The target is a homing endonuclease LAGLIDADG domain-containing protein from Chloroflexota.

Target sequence: MKHTHEDKPKTSGISDFDLGYIMGIIVGEGSFTGDWRNPCLQIKLHQRDLAVLEFLQNALGGKIYGPYHHGDRHYSMWILRGDELDQAVDLFVRHLPPSHRRSQFLAWLAKYAQWSERYADYLRPTNNPESIS

Starting nanobody binder, numbered sequentially along its chain: QVQLVESGGGSVQPGESLRLSCQASGRDTSSFVYAWYRQAPGKQRELVARITAFGIISYGDSAWGRFTISRDNTRNTVYLQMTSLNVEDTAVYYCNGKGVNFPFSPEPEDYWGRGTQVTVSS

Predicted structure:
């Protein structure tokens, strides 16, 4: 038998479709960045796609900045940082699919683990990653 | 078709604790973003705490260090644990639930409870 049974954690309430969409947009548009010791995830989209940024905000938190108008460019930015980002990192560890973006994420996570026990904990091997969903 | 009903409000003295509950009914709301807002007389409604379907939490300035939001999806219930209450926390507390809909789905749903009164006085 697999020991997995009715003791599994409660579902997160986010559909597999919504989770896949979120991870997909991060793979395509996400920027794992930051300053000195302050990690940040940001996504910039054309202003016409503001609804996508609003969906990200409702799912993960963060703030939307803009719209900005630079010449013919009209865009807004979704920025996730601080405790909301730190909480979301677990989701990215579990679900960000194999990709160049995941490689960037893992390098970024390792960088900021130098100043965050929480991030360092995400990098430690576990015998059973939590199915918190 | 979702109804939100708050409970747990009441009168307490400064320094005491209260736990507010918001019970959702009508259908499964596990995908909802929930928030607590409050409104004191003569003031604007303000965010107290928010919790997403993934359990990601943010707090407004008024809640820092004293309040904790949580959710129990099996009971369709959201909680606000308030500690170290003071007179400035006197307000009507409202539960807000939003159906988080991807832009290709039906329009987002936005539900509010009727509110529960919290009064802090000596």
């Amino acid at each position: 038998m697999k020991h997995t049974h009715e003791d599994k954690p409660k579902t997160s309430g986010i559909s597999d479709f919504d989770l896949g969409y979120i991870m997909g947009i991060i793979v395509g548009e996400g920027s794992f960045t930051g300053d000195w010791r302050n990690p940040c995830l940001q996504i910039k989209l054309h202003q016409r796609d503001l609804a996508v940024l609003e969906f990200l905000q409702n799912a993960l938190g963060g703030k939307i900045y803009g719209p900005y108008h630079h010449g013919d460019r009209h865009y807004s930015m979704w920025i996730l940082r601080g405790d909301e980002l730190d909480q979301a990192v677990d989701l990215f560890v579990r679900h960000l699919p194999p990709s160049h973006r995941r490689s960037q994420f893992l390098a970024w996570l390792a960088k900021y683990a130098q100043w965050s026990e929480r991030y360092a904990d995400y990098l430690r091997p576990t015998n059973n990653p939590e199915s918190i969903s | 078709q979702v109804q939100l009903v708050e409970s747990g409000g009441g009168s307490v003295q400064p320094g005491e604790s209260l736990r507010l509950s918001c019970q959702a009914s009508g259908r499964d709301t596990s995908s909802f973003v929930y928030a607590w807002y409050r409104q004191a007389p003569g003031k604007q409604r303000e965010l107290v705490a928010r919790i997403t379907a993934f359990g990601i939490i943010s707090y407004g300035d008024s809640a820092w260090g004293r309040f904790t939001i949580s959710r129990d999806n099996t009971r369709n219930t959201v909680y606000l644990q308030m500690t170290s209450l003071n007179v400035e926390d006197t307000a009507v507390y409202y539960c807000n639930g939003k159906g988080v809909n991807f832009p290709f789905s039906p329009e987002p749903e936005d539900y509010w409870g009727r509110g529960t009164q919290v009064t802090v006085s000596s």

Every structure and effect on binding described here comes from computation, not experiment.

## Candidate 1

Problem: Explain whether the binder with G55T, I56T and F102Y gains or loses predicted affinity compared with the starting design.

Solution: It loses a great deal, and no reliable complex emerges. Binder I56 in CDR2 originally rests against target L60, E84, Q87 and A88, while its neighbour G55 grazes target Q87. Binder F102 in CDR3 meets target Y21 and F55. A smaller, polar threonine at 56 may cover its patch poorly, but any of the replacements could be responsible. The starting design remains the parent sequence, the best so far.

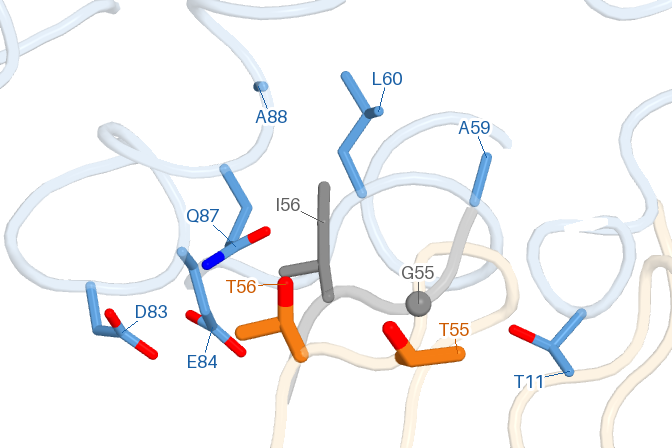
Binder I56T and G55T, with old side chains in gray, new ones in orange, and target residues including L60, E84 and Q87 in blue. Only one of the repeated predictions is pictured each time, with dashes for its possible hydrogen bonds; some don't hold up in repeat predictions, and the text doesn't count them.

## Candidate 2

Problem: What is your best estimate: do F54H and G55Y in CDR2 strengthen, weaken or preserve binding?

Solution: They weaken it sharply, by this prediction. In the parent sequence, binder F54 nestles among target I14, L19, I22, L60 and L91, all hydrophobic. The more polar histidine probably suits them poorly, and tyrosine adds bulk where glycine has no side chain. The variant has no dependable placement, and the two effects cannot be separated.

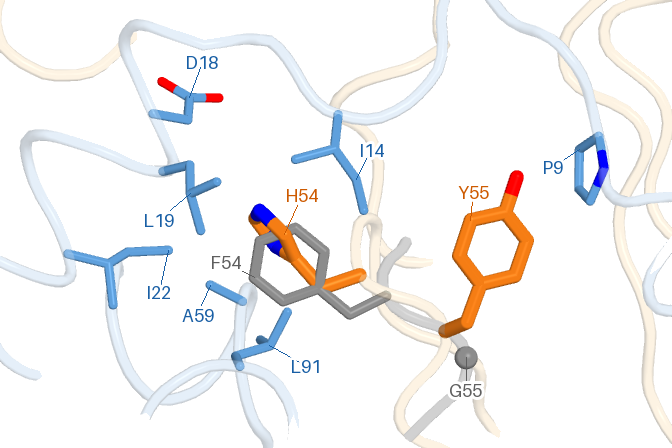
Binder F54H and G55Y with target I14, L19, I22 and L91.

## Candidate 3

Problem: Is the nanobody predicted to bind better with A53L, I56R and S58K in CDR2?

Solution: No, far worse, and its position on the target becomes uncertain. In the parent sequence, binder A53 touches target I14, and binder S58 hydrogen-bonds to target E84. Lysine and arginine might seem good partners for that glutamate, but all three replacements add bulk, and one puts a charge beside target L60. Crowding or charge burial could explain the loss.

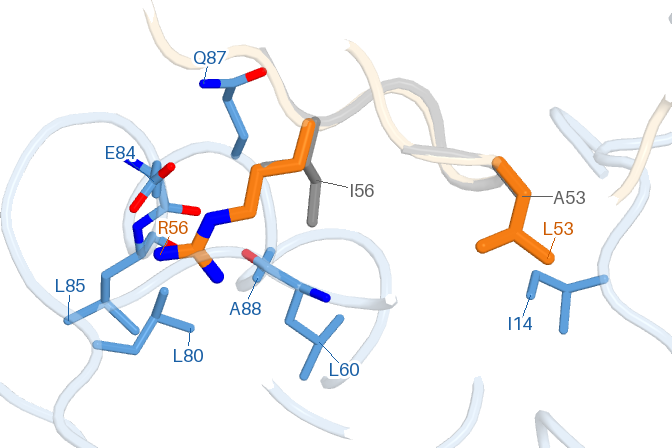
Binder I56R and A53L, overlaid on the parent's pose, with target I14, L60, E84 and Q87.

## Candidate 4

Problem: Explain whether P103L in CDR3 gains or loses affinity compared with the parent sequence.

Solution: Neither; predicted affinity is about the same. Proline and leucine both lack a lasting target contact here, which may be why the swap matters little. Binder framework residue N73 picks up a contact with target G13 without evident benefit, and the parent sequence stays.

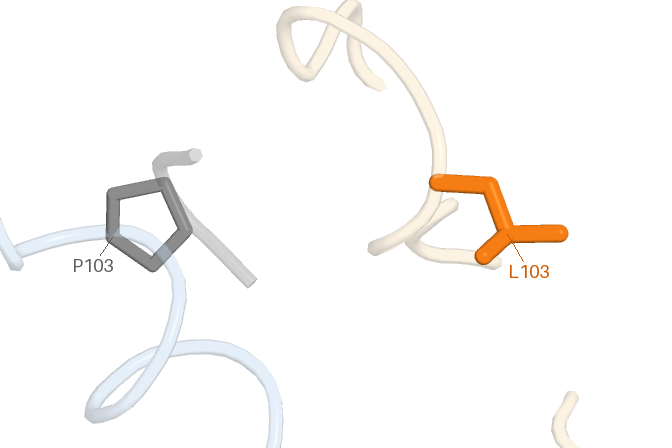
Binder P103L, with the old binder overlaid on the new pose and no target residue close enough to draw.

## Candidate 5

Problem: Could you estimate whether S31Q, F54G and F102V together strengthen, weaken or preserve binding?

Solution: They greatly weaken predicted binding, leaving no trustworthy pose. Binder S31 in CDR1 only brushes target G13, so it has little contact to lose. Glycine at binder position 54, however, removes the whole ring from the target's hydrophobic patch. That is a likely cause, although valine also takes away the binder ring beside target Y21 and F55.

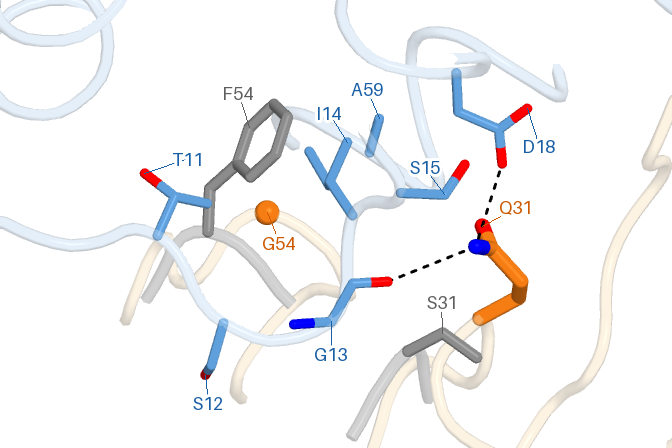
Binder F54G and S31Q with target S12, G13, I14 and A59.

## Candidate 6

Problem: Does the nanobody bind better with F54R alone?

Solution: No, it is predicted to bind far worse, with no convincing docked arrangement. This time the loss belongs to one binder position. Arginine brings a charge to the site lined by target I14, L19, I22, L60 and L91, whose hydrocarbon side chains presumably cannot compensate for stripping away its water.

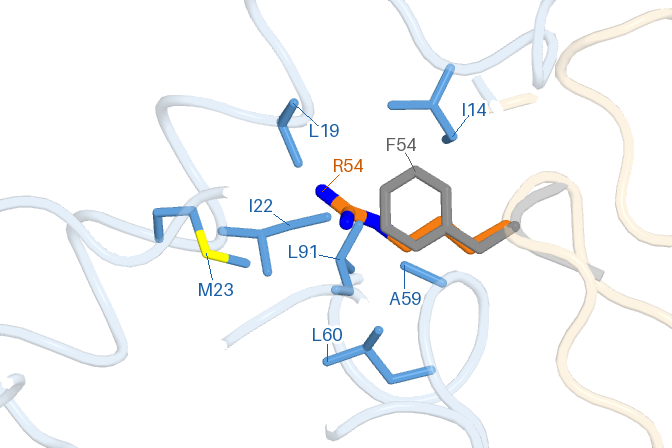
Binder F54R, overlaid on the parent's pose, with target I14, L19, I22, L60 and L91.

## Candidate 7

Problem: Explain whether the variant with A53P in CDR2 and P103R in CDR3 gains or loses affinity.

Solution: It gains predicted affinity. Binder P53 keeps alanine's contact with target I14, and binder R103 reaches target F17, where the old proline has no steady partner. Binder F54 gives up its contact with target L60. Proline may steady CDR2, and arginine's long side chain can lie against an aromatic ring, but neither earns the credit alone. Both enter the parent sequence.

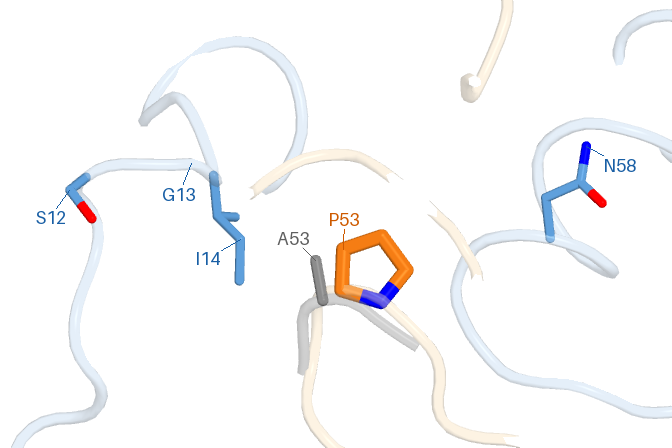
Binder A53P with target S12, G13, I14 and N58.

## Candidate 8

Problem: Would you expect F54H by itself to strengthen, weaken or preserve binding in this new parent sequence?

Solution: It weakens binding severely, by this computed estimate, and the binder finds no settled position. The parent's phenylalanine contacts target I14, L19, I22, A59 and L91. Histidine is also a flat ring, so its failure suggests that the patch needs phenylalanine's hydrophobicity or size as well as its shape.

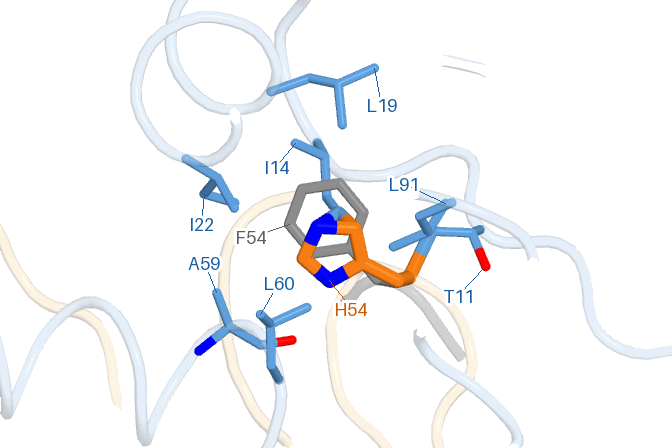
Binder F54H with target I14, L19, I22, A59 and L91.

## Candidate 9

Problem: Is binding better with I57T in CDR2?

Solution: No, it is predicted to be about the same. The binder's backbone at 57 hydrogen-bonds to target Q87 in both versions. Threonine adds a side-chain bond to that glutamine, and binder F54 regains target L60. A new hydrogen bond may merely replace one made with water, giving little net benefit. The parent sequence keeps I57.

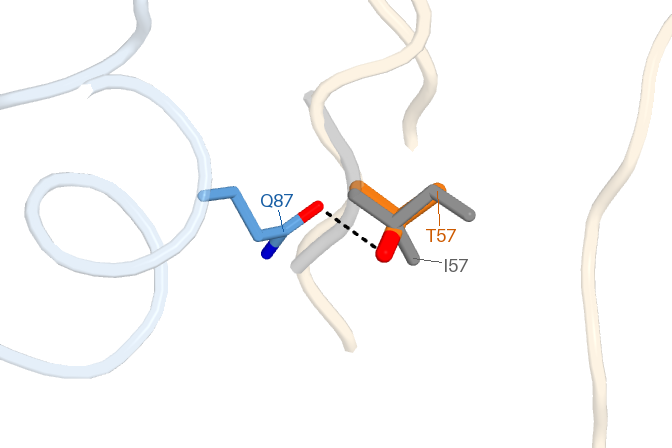
Binder I57T with target Q87.

## Candidate 10

Problem: Explain whether the F54W and I56V variant gains or loses affinity against the parent sequence.

Solution: It loses heavily in the prediction, and no clear binding mode remains. Both replacements are hydrophobic, so fit may be the difficulty. Tryptophan could be too large for the space among target I14, L19 and I22, while valine could fall short of target L60 and A88. Either or both may matter.

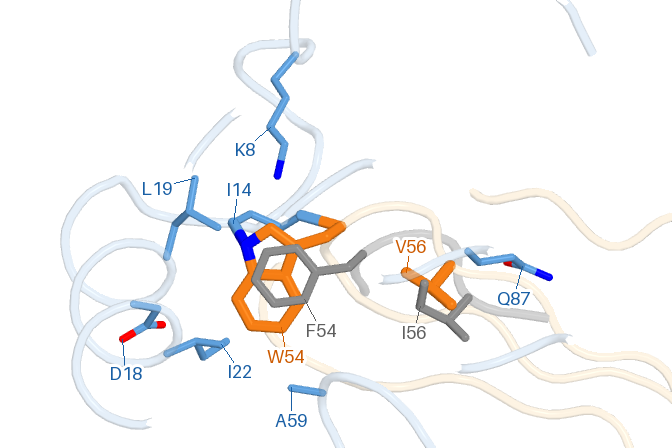
Binder F54W and I56V with target I14, L19, I22 and Q87.

## Candidate 11

Problem: What is your estimate for I56L, S58W and F102V: stronger, weaker or preserved binding?

Solution: Much weaker, as modelled, with no credible pose to inspect. Tryptophan removes the small hydroxyl through which binder S58 bonds to target E84. Leucine alters the branching against target L60, and valine replaces the ring touching target F55. Crowding in CDR2 is plausible, though no single cause is isolated.

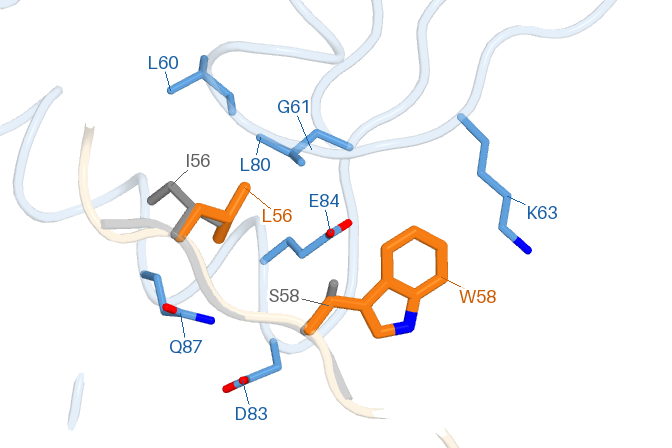
Binder I56L and S58W, overlaid on the parent's pose, with target L60, E84 and Q87.

## Candidate 12

Problem: Does the nanobody bind better with I57P in CDR2 plus K98A and R103S in CDR3?

Solution: No, predicted binding is far worse. Proline has no backbone NH to donate, and the hydrogen bond from binder position 57 to target Q87 disappears, making this a reasonable suspect. Binder S58 also stops packing against target E84, and K98A removes a glancing contact with target N58. Binder S103 still meets target F17 and adds a hydrogen bond to target D18, while binder F54 gains target S12 and L60, but these do not rescue the candidate.

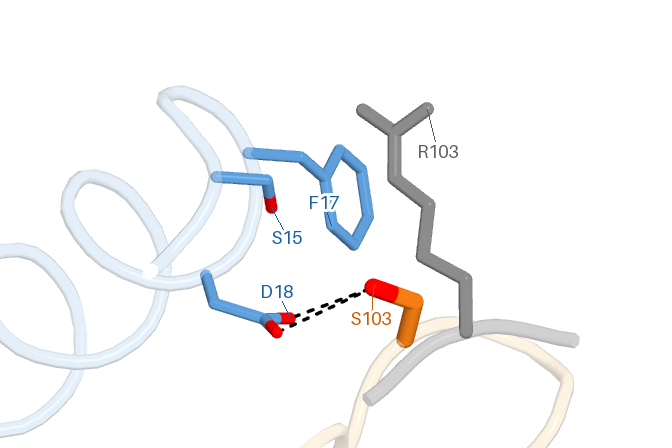
Binder R103S, with the old binder overlaid on the new pose, beside target S15, F17 and D18.

## Candidate 13

Problem: Explain whether V33A in CDR1 gains or loses affinity for the target.

Solution: It gains affinity in the model. Alanine still touches target N58, as valine does. Elsewhere, binder S31 forms a backbone-to-backbone hydrogen bond with target G13, binder P53 meets that same glycine, and binder T52 reaches target L60. The smaller side chain may let both loops settle closer. V33A joins the parent sequence.

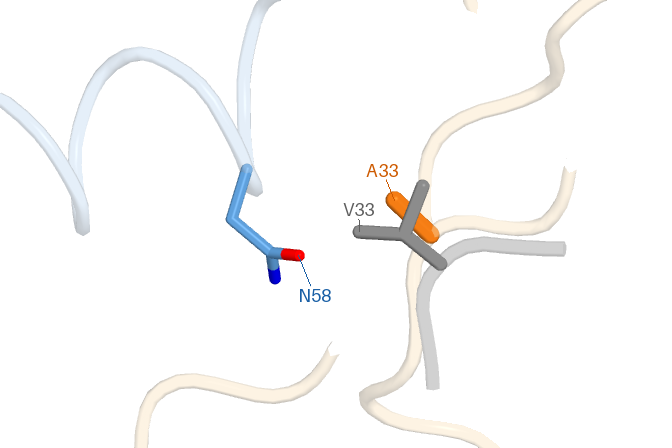
Binder V33A with target N58.

## Candidate 14

Problem: Could you judge whether G55N in CDR2, with N101S and F102A in CDR3, strengthens, weakens or preserves binding?

Solution: The combination strengthens it, by this prediction. Even without a ring, binder A102 contacts target Y21 and F55, and its backbone now hydrogen-bonds to target D18. Binder S101 comes lightly against target D18 and F55, where asparagine has no steady contact, and binder N55, like glycine, only skims target Q87. Binder V100 gains target A59, although the S31 hydrogen bond and P53 packing with target G13 are lost. Smaller side chains may help CDR3 seat itself, but the gain belongs to the set, and all three are carried forward.

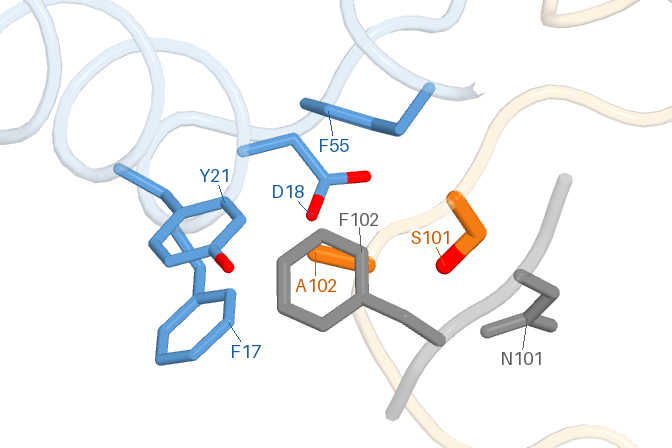
Binder F102A and N101S with target F17, D18, Y21 and F55.

## Candidate 15

Problem: Does the nanobody bind better with S101W?

Solution: No, it is expected to bind worse. Where serine makes only light contact, tryptophan hydrogen-bonds to target D18 and lies against target Y21 and F55. Binder R103 also gains a salt bridge with target E54, and binder F104 meets target A51. Yet binder V100 leaves target N58 and A59, and binder A102 loses its backbone bond to target D18. The bulky ring seems to rearrange CDR3 at the expense of more useful contacts. The parent sequence keeps S101.

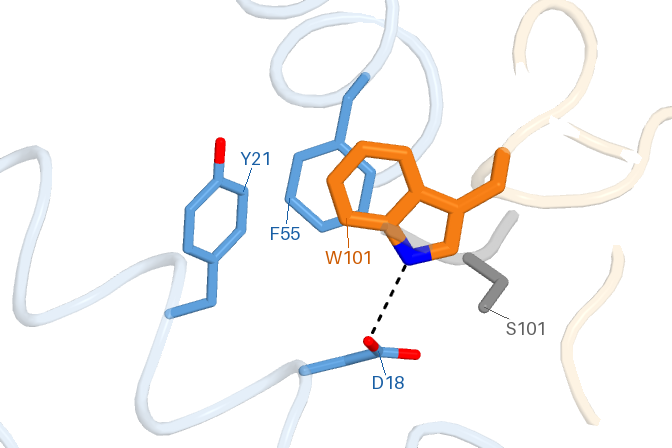
Binder S101W with target D18, Y21 and F55.

## Candidate 16

Problem: Explain whether R50Y in CDR2 gains or loses affinity compared with the parent sequence.

Solution: It loses much of its predicted affinity and can no longer be placed reliably. Binder R50 hydrogen-bonds to target N58 and to the backbone of target Q57. A rigid tyrosine probably cannot reproduce arginine's flexible reach and array of donors, so R50 stays.

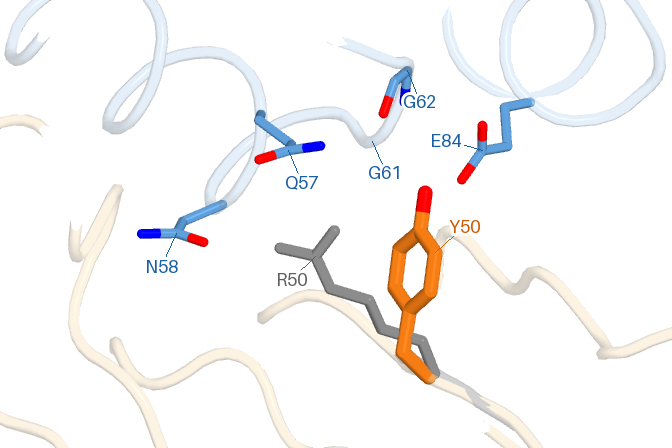
Binder R50Y, overlaid on the parent's pose, with target Q57, N58 and G61.

## The resulting design

The best design is candidate 14, which carries V33A, A53P, G55N, N101S, F102A and P103R. It is predicted to bind far better than the starting nanobody, and its interface is modelled with confidence.

Final sequence: QVQLVESGGGSVQPGESLRLSCQASGRDTSSFAYAWYRQAPGKQRELVARITPFNIISYGDSAWGRFTISRDNTRNTVYLQMTSLNVEDTAVYYCNGKGVSARFSPEPEDYWGRGTQVTVSS

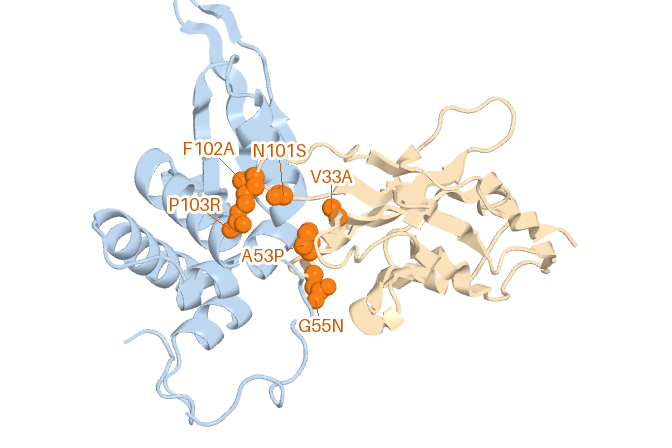
The whole final complex, with the target pale blue, the binder pale orange and side chains that differ from the start as orange spheres.

What does this target want from a binder? The predictions favor phenylalanine at binder position 54, set among target I14, L19, I22, A59, L60 and L91, and arginine at binder position 50, bonding to target Q57 and N58. Single replacements at both positions are very costly.

Around them, the favored CDR2 keeps T52 against target A59 and L60, I56 against target L60 and A88, a backbone at 57 able to bond to target Q87, and a small S58 bonding to target E84. The case for these is less direct, since binder T52 is never varied and the others suffer only in combined replacements.

The predictions also favor alanine at binder position 33 and the pairing of binder P53 and R103, which meet target I14 and F17 respectively. Small residues at 101 and 102, introduced along with N55, suit a CDR3 whose V100 packs against the target and whose backbone reaches target D18. They argue against polar or charged residues at binder position 54, tyrosine at 50, tryptophan at 101 and, more tentatively, proline at 57 or extra bulk at 54 and 58.